Interviewer: The target is Endonuclease III from Haloferacaceae: MTNSRNSPDDDPRNSPDENPTVHSLDPAVLGTDDDPLALGSRSPVGTYALVFDAPAATIDVGALGEHRVSAGAYVYVGSAFGTGGLRRVLRHRRVAAGDHDARHWHVDYLGGHPAVGLARVVCVTDRDVECAVATELASSLGATAVDGFGSSDCSCDAHLARGDSVETATPLVEAAFRSKM

The starting design is a 93-residue minibinder: MLSEAKKAEIRGAGERLIRKLEERGIPPEKIEAVRRLVDALLNDNYLEAEELLKALPPNDTEKFHGIDQNLFDLLEENYDEIVEQAKREAAAQ

A model of the two together, with the target as the first chain:
């Protein structure tokens, strides 16, 4: 018995779900007893996407000045491979709720706008697929909405994409994660 | 107050971040802002630490992965403690 095949990470066929590590969640679930990531007590690492619902608005991006955004669903892709792991998503939720005053990510200026809501979180544990997902979303959602606003230093140019609505964007985000597993 | 173990984590994460920012040619004022924040936390100067933490602009760390983002994860882990200690310092003045 030199190599166990009963680990879900080693053999996805031991998990009957098609994509058992891709989560698509209402942000309100995170940190509760219903949270499949158990973020109240654990810090799994992974890649995440934040789906924001935004009206047409003017966003003050600090030293970068005011920035107009069209109404739509804004999808930010990030990676969380530090010691805090995906608990960083709880921070993004606090910013969106108006409960956090620091703006350490450029996306915090979008998410922290009082008219913008965090509508969905899509994530995968243990996989660093940030650039791959961001690239796929740039194609499938059809736009890189705001250069210089939340850009990654990986090989892709944009980690913020705009779709028409949360309802239409969320399935595309889910598909992007599942295709890059 | 932050434990000595937590201060050691913050010092290490801060030193790694500053080194990365210097390698990337990030403007010195952004680097100094990070350095001042870390120093304030290490010296239990929570009134200054809260002001620096809330004034710190977005930086290029969102472009980094893994260990390079640890300072910001540690700041988030300790955010409520920092804010509470700053309130106590302000009330003592």
């Amino acid at each position: 018995m030199t190599n166990s095949r009963n680990s879900p990470d080693d053999d996805p066929r031991n998990s009957p779900d098609e994509n058992p590590t891709v989560h698509s969640l209402d942000p309100a679930v995170l940190g509760t007893d219903d949270d499949p990531l158990a973020l109240g007590s654990r810090s799994p690492v992974g890649t995440y996407a934040l789906v924001f619902d935004a009206p047409a608005a003017t966003i003050d991006v600090g030293a970068l000045g005011e920035h107009r955004v069209s109404a739509g669903a804004y999808v930010y892709v990030g990676s969380a491979f530090g010691t805090g792991g995906l608990r960083r998503v709880l921070r993004h939720r606090r910013v969106a709720a108006g409960d956090h005053d620091a703006r350490h990510w450029h996306v915090d200026y979008l998410g922290g706008h009082p008219a913008v809501g965090l509508a969905r979180v899509v994530c995968v544990t243990d996989r660093d697929v940030e650039c791959a997902v961001a690239t796929e979303l740039a194609s499938s959602l059809g736009a890189t909405a705001v250069d210089g606003f939340g850009s990654s230093d990986c090989s892709c140019d944009a980690h913020l994409a705009r779709g028409d609505s949360v309802e239409t964007a969320t399935p595309l985000v889910e598909a992007a994660f599942r295709s890059k597993m | 107050m932050l434990s000595e173990a937590k201060k050691a984590e913050i010092r290490g994460a801060g030193e790694r971040l500053i080194r990365k920012l210097e390698e990337r040619g990030i403007p010195p004022e952004k680097i100094e802002a990070v350095r001042r924040l870390v120093d304030a936390l290490l010296n239990d100067n929570y009134l200054e630490a809260e002001e620096l933490l809330k004034a710190l602009p977005p930086n290029d760390t969102e472009k980094f992965h893994g260990i390079d983002q640890n300072l910001f994860d540690l700041l988030e882990e300790n955010y409520d403690e920092i804010v509470e200690q700053a309130k106590r310092e302000a009330a003592a003045q």

How does it sit on the target?

Designer: Every structure and outcome here is computed, and none is measured. Binder helices 3 and 4 lie against the target stretch from Asp101 to His106, which is mostly loop. Helix 5 runs past the target's Thr83 and Gly84 and presents acidic side chains to its Arg88, Arg91 and Arg94.

Interviewer: That is the parent sequence until something improves on it. The first swap is E62I, in helix 4. Binder Glu62 rests against target Trp105 and His106, hydrogen bonding to that histidine's side chain and backbone. Is the change favourable?

Designer: No, it is predicted to be strongly unfavourable. Isoleucine makes no lasting contact, and its inability to form those hydrogen bonds is the likely cause.

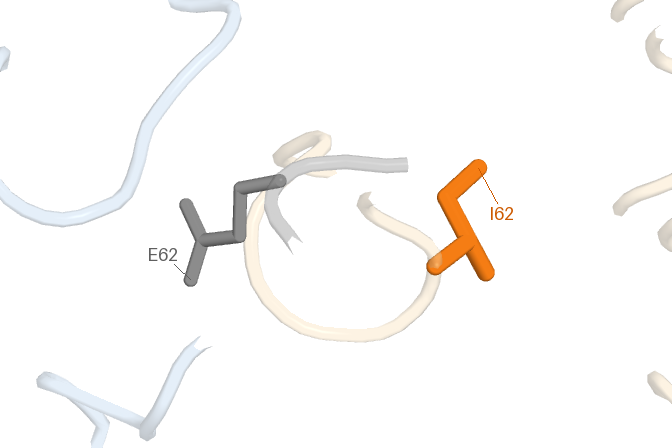
E62I, with the old side chain gray and the new one orange; target residues, blue in close-ups, are too distant to appear here. The close-ups each come from a single predicted structure, whose polar contacts are dashed; a bond that most other predictions lack is treated as absent in the text.

Interviewer: Say we put Y79N into helix 5, where Tyr79 leans on target His100 and hydrogen bonds to the Asp101 backbone. Gain, loss or no real change?

Designer: A large predicted loss. Asparagine still meets His100, but the backbone bond goes, the binder shifts, and its Lys54 leaves target Asp101. The shorter side chain probably lacks the reach.

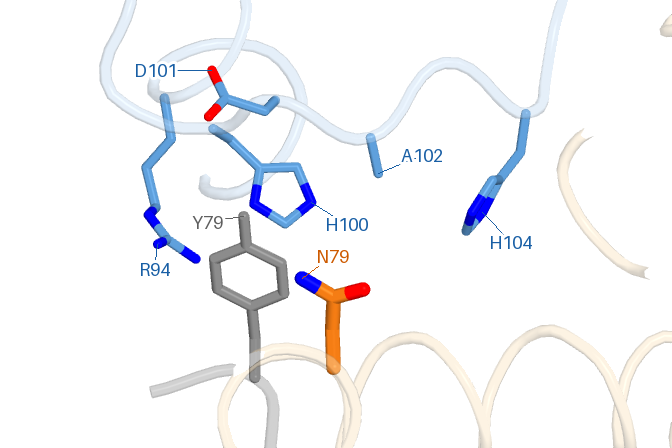
Y79N beside target His100, Asp101, Ala102 and His104.

Interviewer: In helix 3, Leu53 touches target His104 and hydrogen bonds to it through its own backbone. Does L53P make the association less stable?

Designer: Yes, much less stable in the model. Proline only grazes His104, the pose moves, and binder Lys54 and Phe72 lose contacts. Lacking a backbone NH, proline may distort the helix.

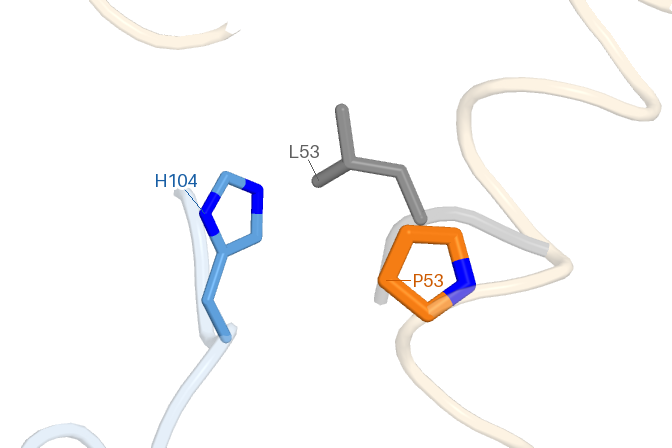
L53P beside target His104.

Interviewer: Next come K54E and E62D together. Binder Lys54 forms a salt bridge with target Asp101, while Glu62 holds target Trp105 and His106. Is the pair favourable?

Designer: No, the prediction is strongly unfavourable. Glu54 has no steady partner, and Asp62 keeps only a hydrogen bond to the His106 side chain as the binder shifts. Repulsion from Asp101 and aspartate's shorter reach could both contribute.

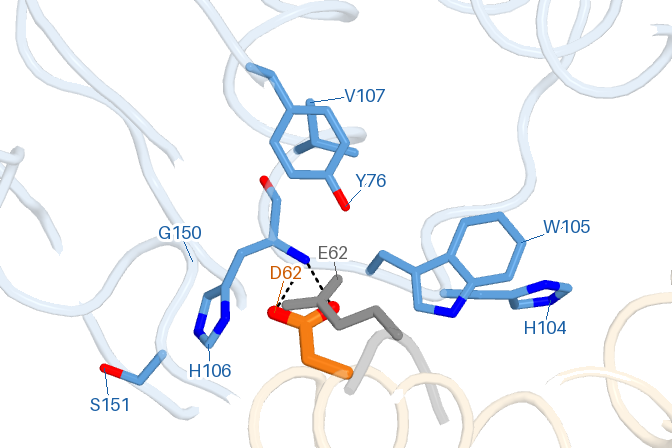
E62D among target residues including His104, Trp105, His106 and Ser151.

Interviewer: Suppose we make L56Q, replacing a binder loop leucine that lies against target His104. Gain, loss or neither?

Designer: No real change is predicted, so the parent sequence stays. Glutamine brushes target Arg103 and Tyr109. Binder Leu53 trades target His104 for a backbone bond with Arg103, and binder Gln69 gains backbone partners, which may offset the losses.

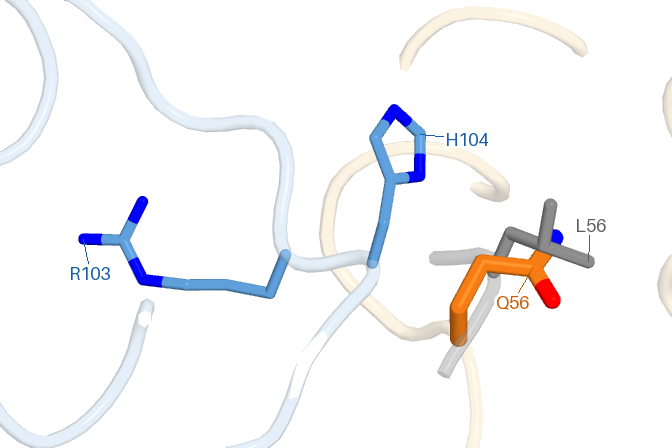
L56Q near target Arg103 and His104.

Interviewer: E62K with F64Q replaces the glutamate bonded to target His106 and a helix 4 phenylalanine that skims target Asp153. Is the association less stable?

Designer: Yes, it is computed to be less stable. Neither new residue keeps a contact, and the pose changes. Losing the glutamate's bonds is a plausible cause, though the contacts don't explain why this costs less than E62I.

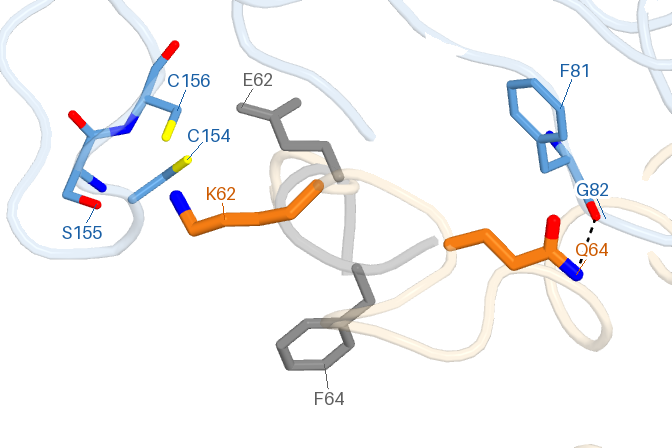
E62K and F64Q with target Phe81, Gly82, Cys154, Ser155 and Cys156.

Interviewer: Glu76, in helix 5, has a salt bridge to target Arg91 and a hydrogen bond to His100. Would E76W be favourable?

Designer: No, it is expected to be highly unfavourable. Tryptophan lies against target Arg91, His104 and Trp105, but both polar links vanish and the binder moves. Extra bulk seems a poor substitute for a negative charge beside these arginines.

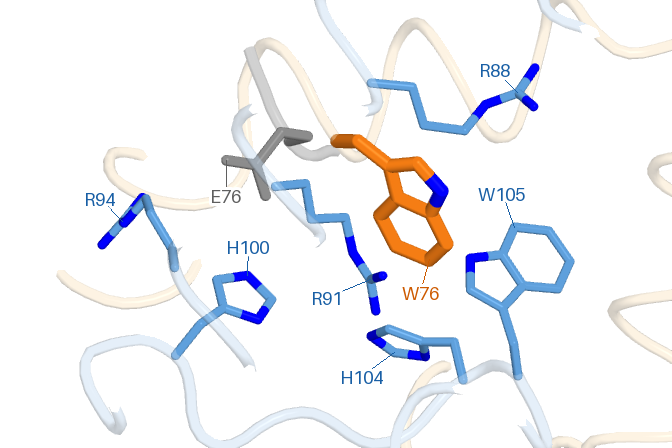
E76W among target residues including Arg91, His100, His104 and Trp105.

Interviewer: Say we combine K54E and L56Y, where the binder's lysine pairs with target Asp101 and its leucine meets target His104. Gain, loss or no real change?

Designer: A large modelled loss. Neither replacement holds the target, and in the shifted pose binder Leu53 and Phe72 also leave His104. Charge repulsion may contribute, but the two swaps can't be separated.

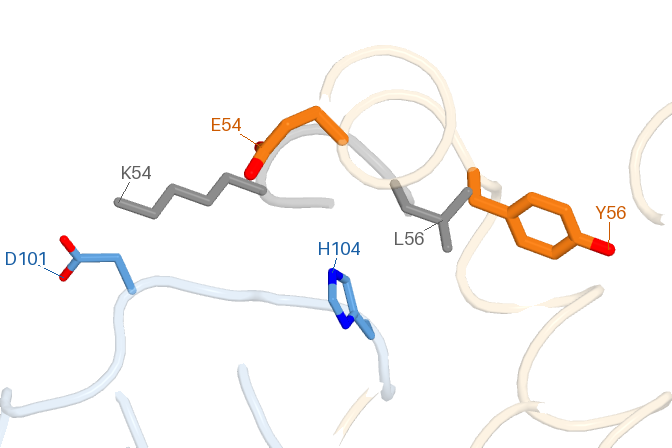
K54E and L56Y near target Asp101 and His104.

Interviewer: His65, in helix 4, hydrogen bonds to target Ser79 and Glu130. Does H65Y make the association less stable?

Designer: No, it is predicted to become more stable, and H65Y enters the parent sequence. Tyrosine nestles against target Arg88 and Trp105 and hydrogen bonds to the arginine. The binder resettles, bringing its Thr61 onto Trp105 and giving up the salt bridge from its Lys54. The larger ring probably helps by spanning two parts of the site.

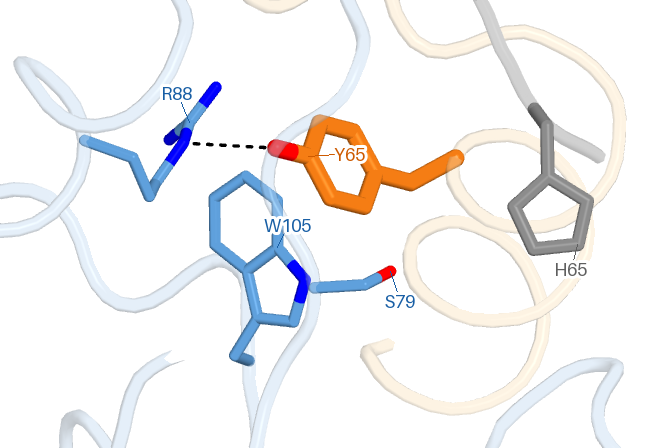
H65Y with target Ser79, Arg88 and Trp105.

Interviewer: Now take E62L with Q69V. Binder Glu62 touches target Trp105, His106 and Ser151. Gln69, in helix 5, hydrogen bonds to target Ser79 and the backbone there and at Phe81 and Gly82. Is this favourable?

Designer: No, it is computed to be very unfavourable. The binder can't be placed reliably, so its new contacts are unknown. Both swaps replace hydrogen bonding groups with hydrocarbon, which may remove anchors on both target loops.

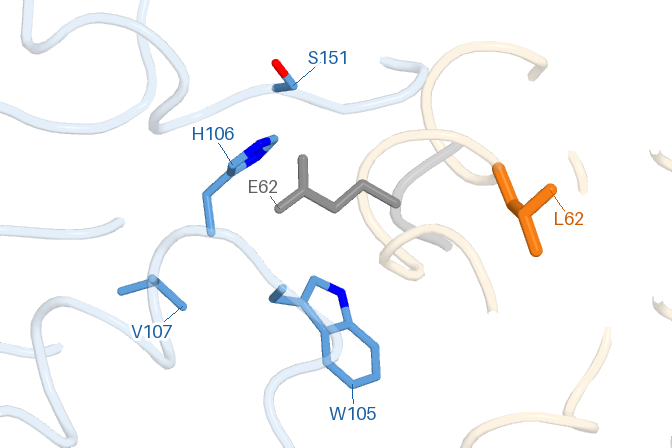
E62L overlaid on the earlier pose, with target Trp105, His106, Val107 and Ser151.

Interviewer: Suppose we introduce L52I, N59S and E76D. Binder Leu52 has no regular target contact, Asn59 grazes target His106 and Ser151, and Glu76 still engages target Arg91 and His100. Gain, loss or neither?

Designer: A predicted gain, and all three are carried forward. Asp76 forms salt bridges with both target Arg88 and Arg91, although the His100 bond goes and binder Asp73 releases Arg88. Ile52 stays off the target, and Ser59 only brushes His106. The contacts suggest the aspartate, but its effect isn't isolated.

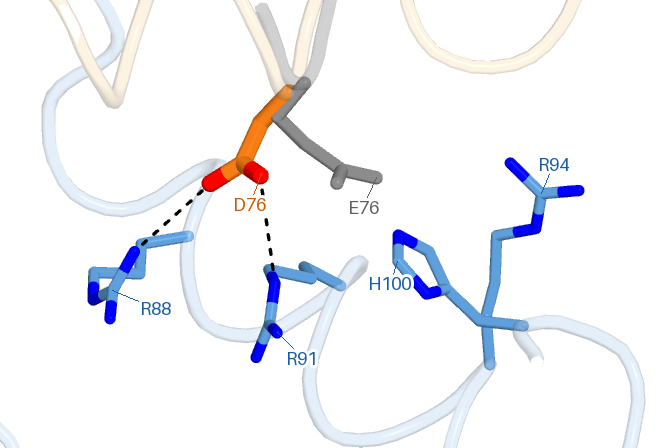
E76D with target Arg88, Arg91, Arg94 and His100.

Interviewer: Consider P58N, D73N and Y79H. Binder Pro58 sits against target His104, Trp105 and His106, Asp73 bonds to the target backbone at Thr83 and Gly84, and Tyr79 meets target His100 and Asp101. Is the association less stable?

Designer: Yes, far less stable by prediction, with no dependable bound arrangement. Losing proline's rigidity, aspartate's charge or tyrosine's reach could each matter.

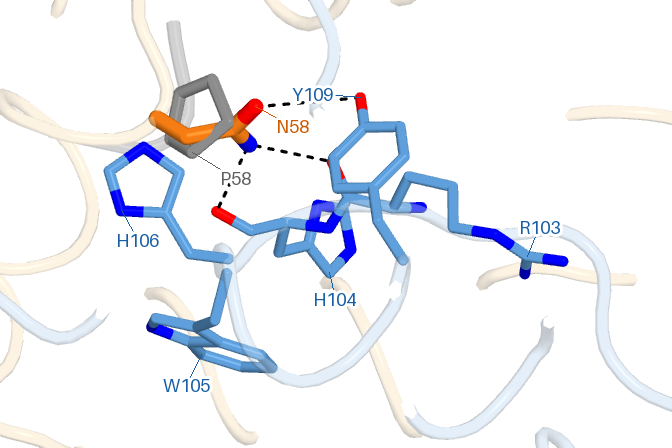
P58N with target Arg103, His104, Trp105, His106 and Tyr109.

Interviewer: What about P58D, Q69N and D80W? They replace that same proline, the glutamine bonded to target Ser79, Phe81 and Gly82, and a helix 5 aspartate paired with target Arg94. Is that favourable?

Designer: No, it is modelled as strongly unfavourable, and again the placement is uncertain. This round and the previous one both remove Pro58, but a shorter amide or a lost salt bridge could also be responsible here.

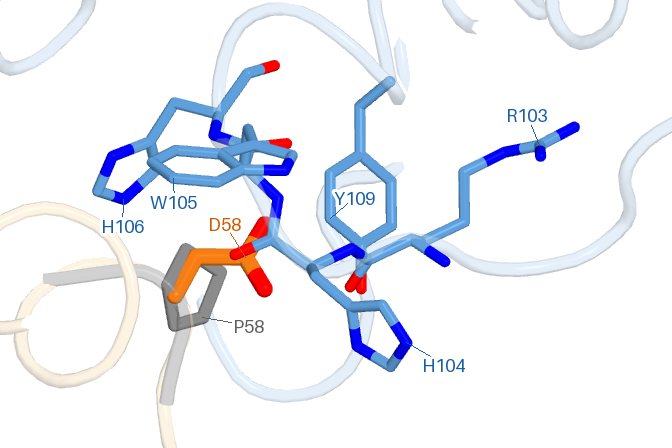
P58D overlaid on the earlier pose, with target residues including His104, Trp105 and His106.

Interviewer: Say we make Y65A, trimming the binder ring that lies against target Arg88 and Trp105. Gain, loss or no real change?

Designer: A large computed loss. Alanine still touches Trp105 but misses Arg88, and binder Asp76 loses its bridge to that arginine too, although Asp73 regains one. This supports the idea that tyrosine helps by reaching both target residues.

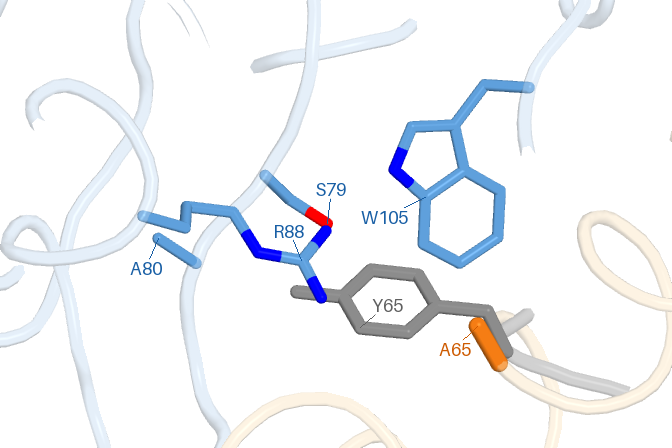
Y65A with target Ser79, Ala80, Arg88 and Trp105.

Interviewer: In helix 4, Thr61 rests on target His104 and Trp105, while Gly66 has no steady partner. Do T61N and G66S make the association less stable?

Designer: No, it is expected to be more stable, and both join the parent sequence. Asn61 keeps Trp105 and hydrogen bonds to the His104 backbone, while Ser66 just reaches target Asp153. Binder Tyr79 also gains contacts with target Asp101 and His104. The new backbone bond may help, and serine may steady the helix, but this round can't divide the credit.

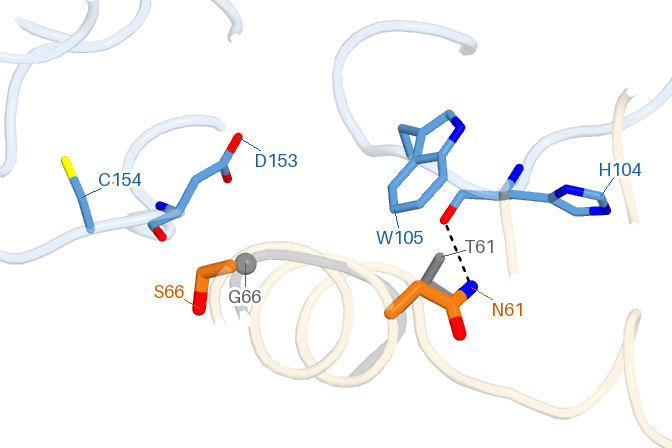
T61N and G66S with target His104, Trp105, Asp153 and Cys154.

Interviewer: N61S replaces that asparagine, with its bond to the target's His104 backbone and its contact with Trp105. Is it favourable?

Designer: No, it is predicted to be unfavourable. Serine touches both residues but misses the bond, probably because it is too short. Binder Pro58 and Tyr79 also lose touch with His104.

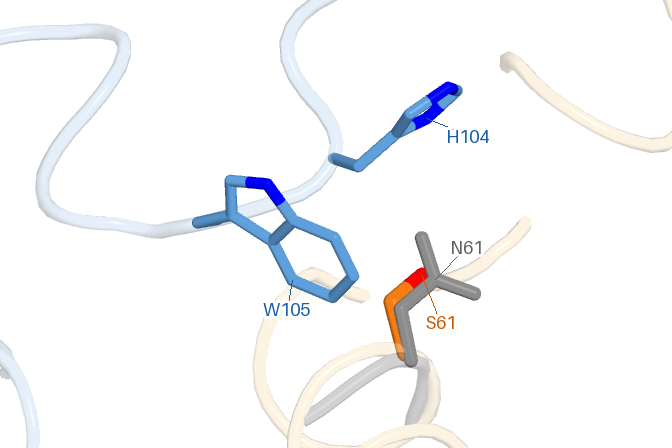
N61S beside target His104 and Trp105.

Interviewer: Suppose we put L74F into helix 5, where the leucine only skims target Thr83. Gain, loss or neither?

Designer: No real change in predicted binding, so leucine stays. Phenylalanine finds no lasting partner, suggesting a peripheral position. Binder Glu77 gains a salt bridge to target Arg87, while binder Tyr79 loses some contacts.

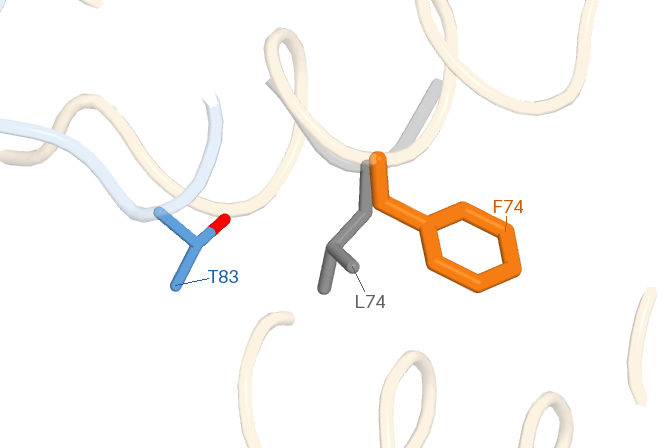
L74F near target Thr83.

Interviewer: S66G restores glycine where the binder's serine lightly touches target Asp153. Does it make the association less stable?

Designer: Yes, much less stable in the prediction. The pose shifts, binder Tyr65 leaves target Arg88, and binder Gln69 no longer rests on target Phe81. This single swap shows that Ser66 matters, at least alongside Asn61. Its faint contact hardly explains so large an effect, so glycine's flexibility may be loosening helix 4.

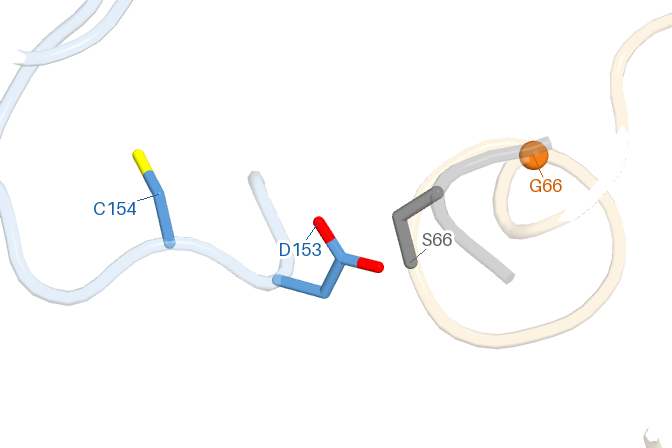
S66G near target Asp153 and Cys154.

Interviewer: Which design comes out best overall?

Designer: The one carrying L52I, N59S, T61N, H65Y, G66S and E76D. It is predicted to bind far better than the start, and its interface is modelled with confidence.

Its sequence is: MLSEAKKAEIRGAGERLIRKLEERGIPPEKIEAVRRLVDALLNDNYLEAEEILKALPPSDNEKFYSIDQNLFDLLDENYDEIVEQAKREAAAQ

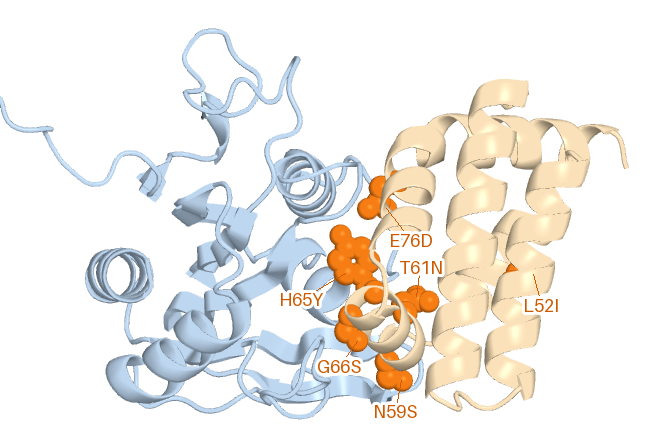
The whole final complex, with the target pale blue, the binder pale orange and side chains that differ from the start as orange spheres.

Interviewer: So what does this target want from a binder?

Designer: The predictions favour an interface carried by helices 4 and 5. Against target His104, Trp105 and His106, they favour polar side chains long enough to bond to the backbone, namely Asn61 and Glu62. Binder Pro58 lies alongside, though it is never changed alone. They also favour tyrosine at 65, spanning target Arg88 and Trp105, and serine over glycine at 66.

On helix 5, the favoured design uses Gln69, Asn70 and Asp73 to hydrogen bond along the target backbone from Phe81 to Gly84. Its acids at 73, 76 and 80 meet target Arg88, Arg91 and Arg94. Its Phe72 rests on target Trp105, and its Tyr79 reaches the target loop around His100.

The predictions argue against hydrocarbon at 62, tryptophan in place of the acid at 76, shorter side chains at 61, 65 or 79, and proline at 53. Hydrophobic bulk in place of a hydrogen bond or salt bridge is generally expected to cost binding here.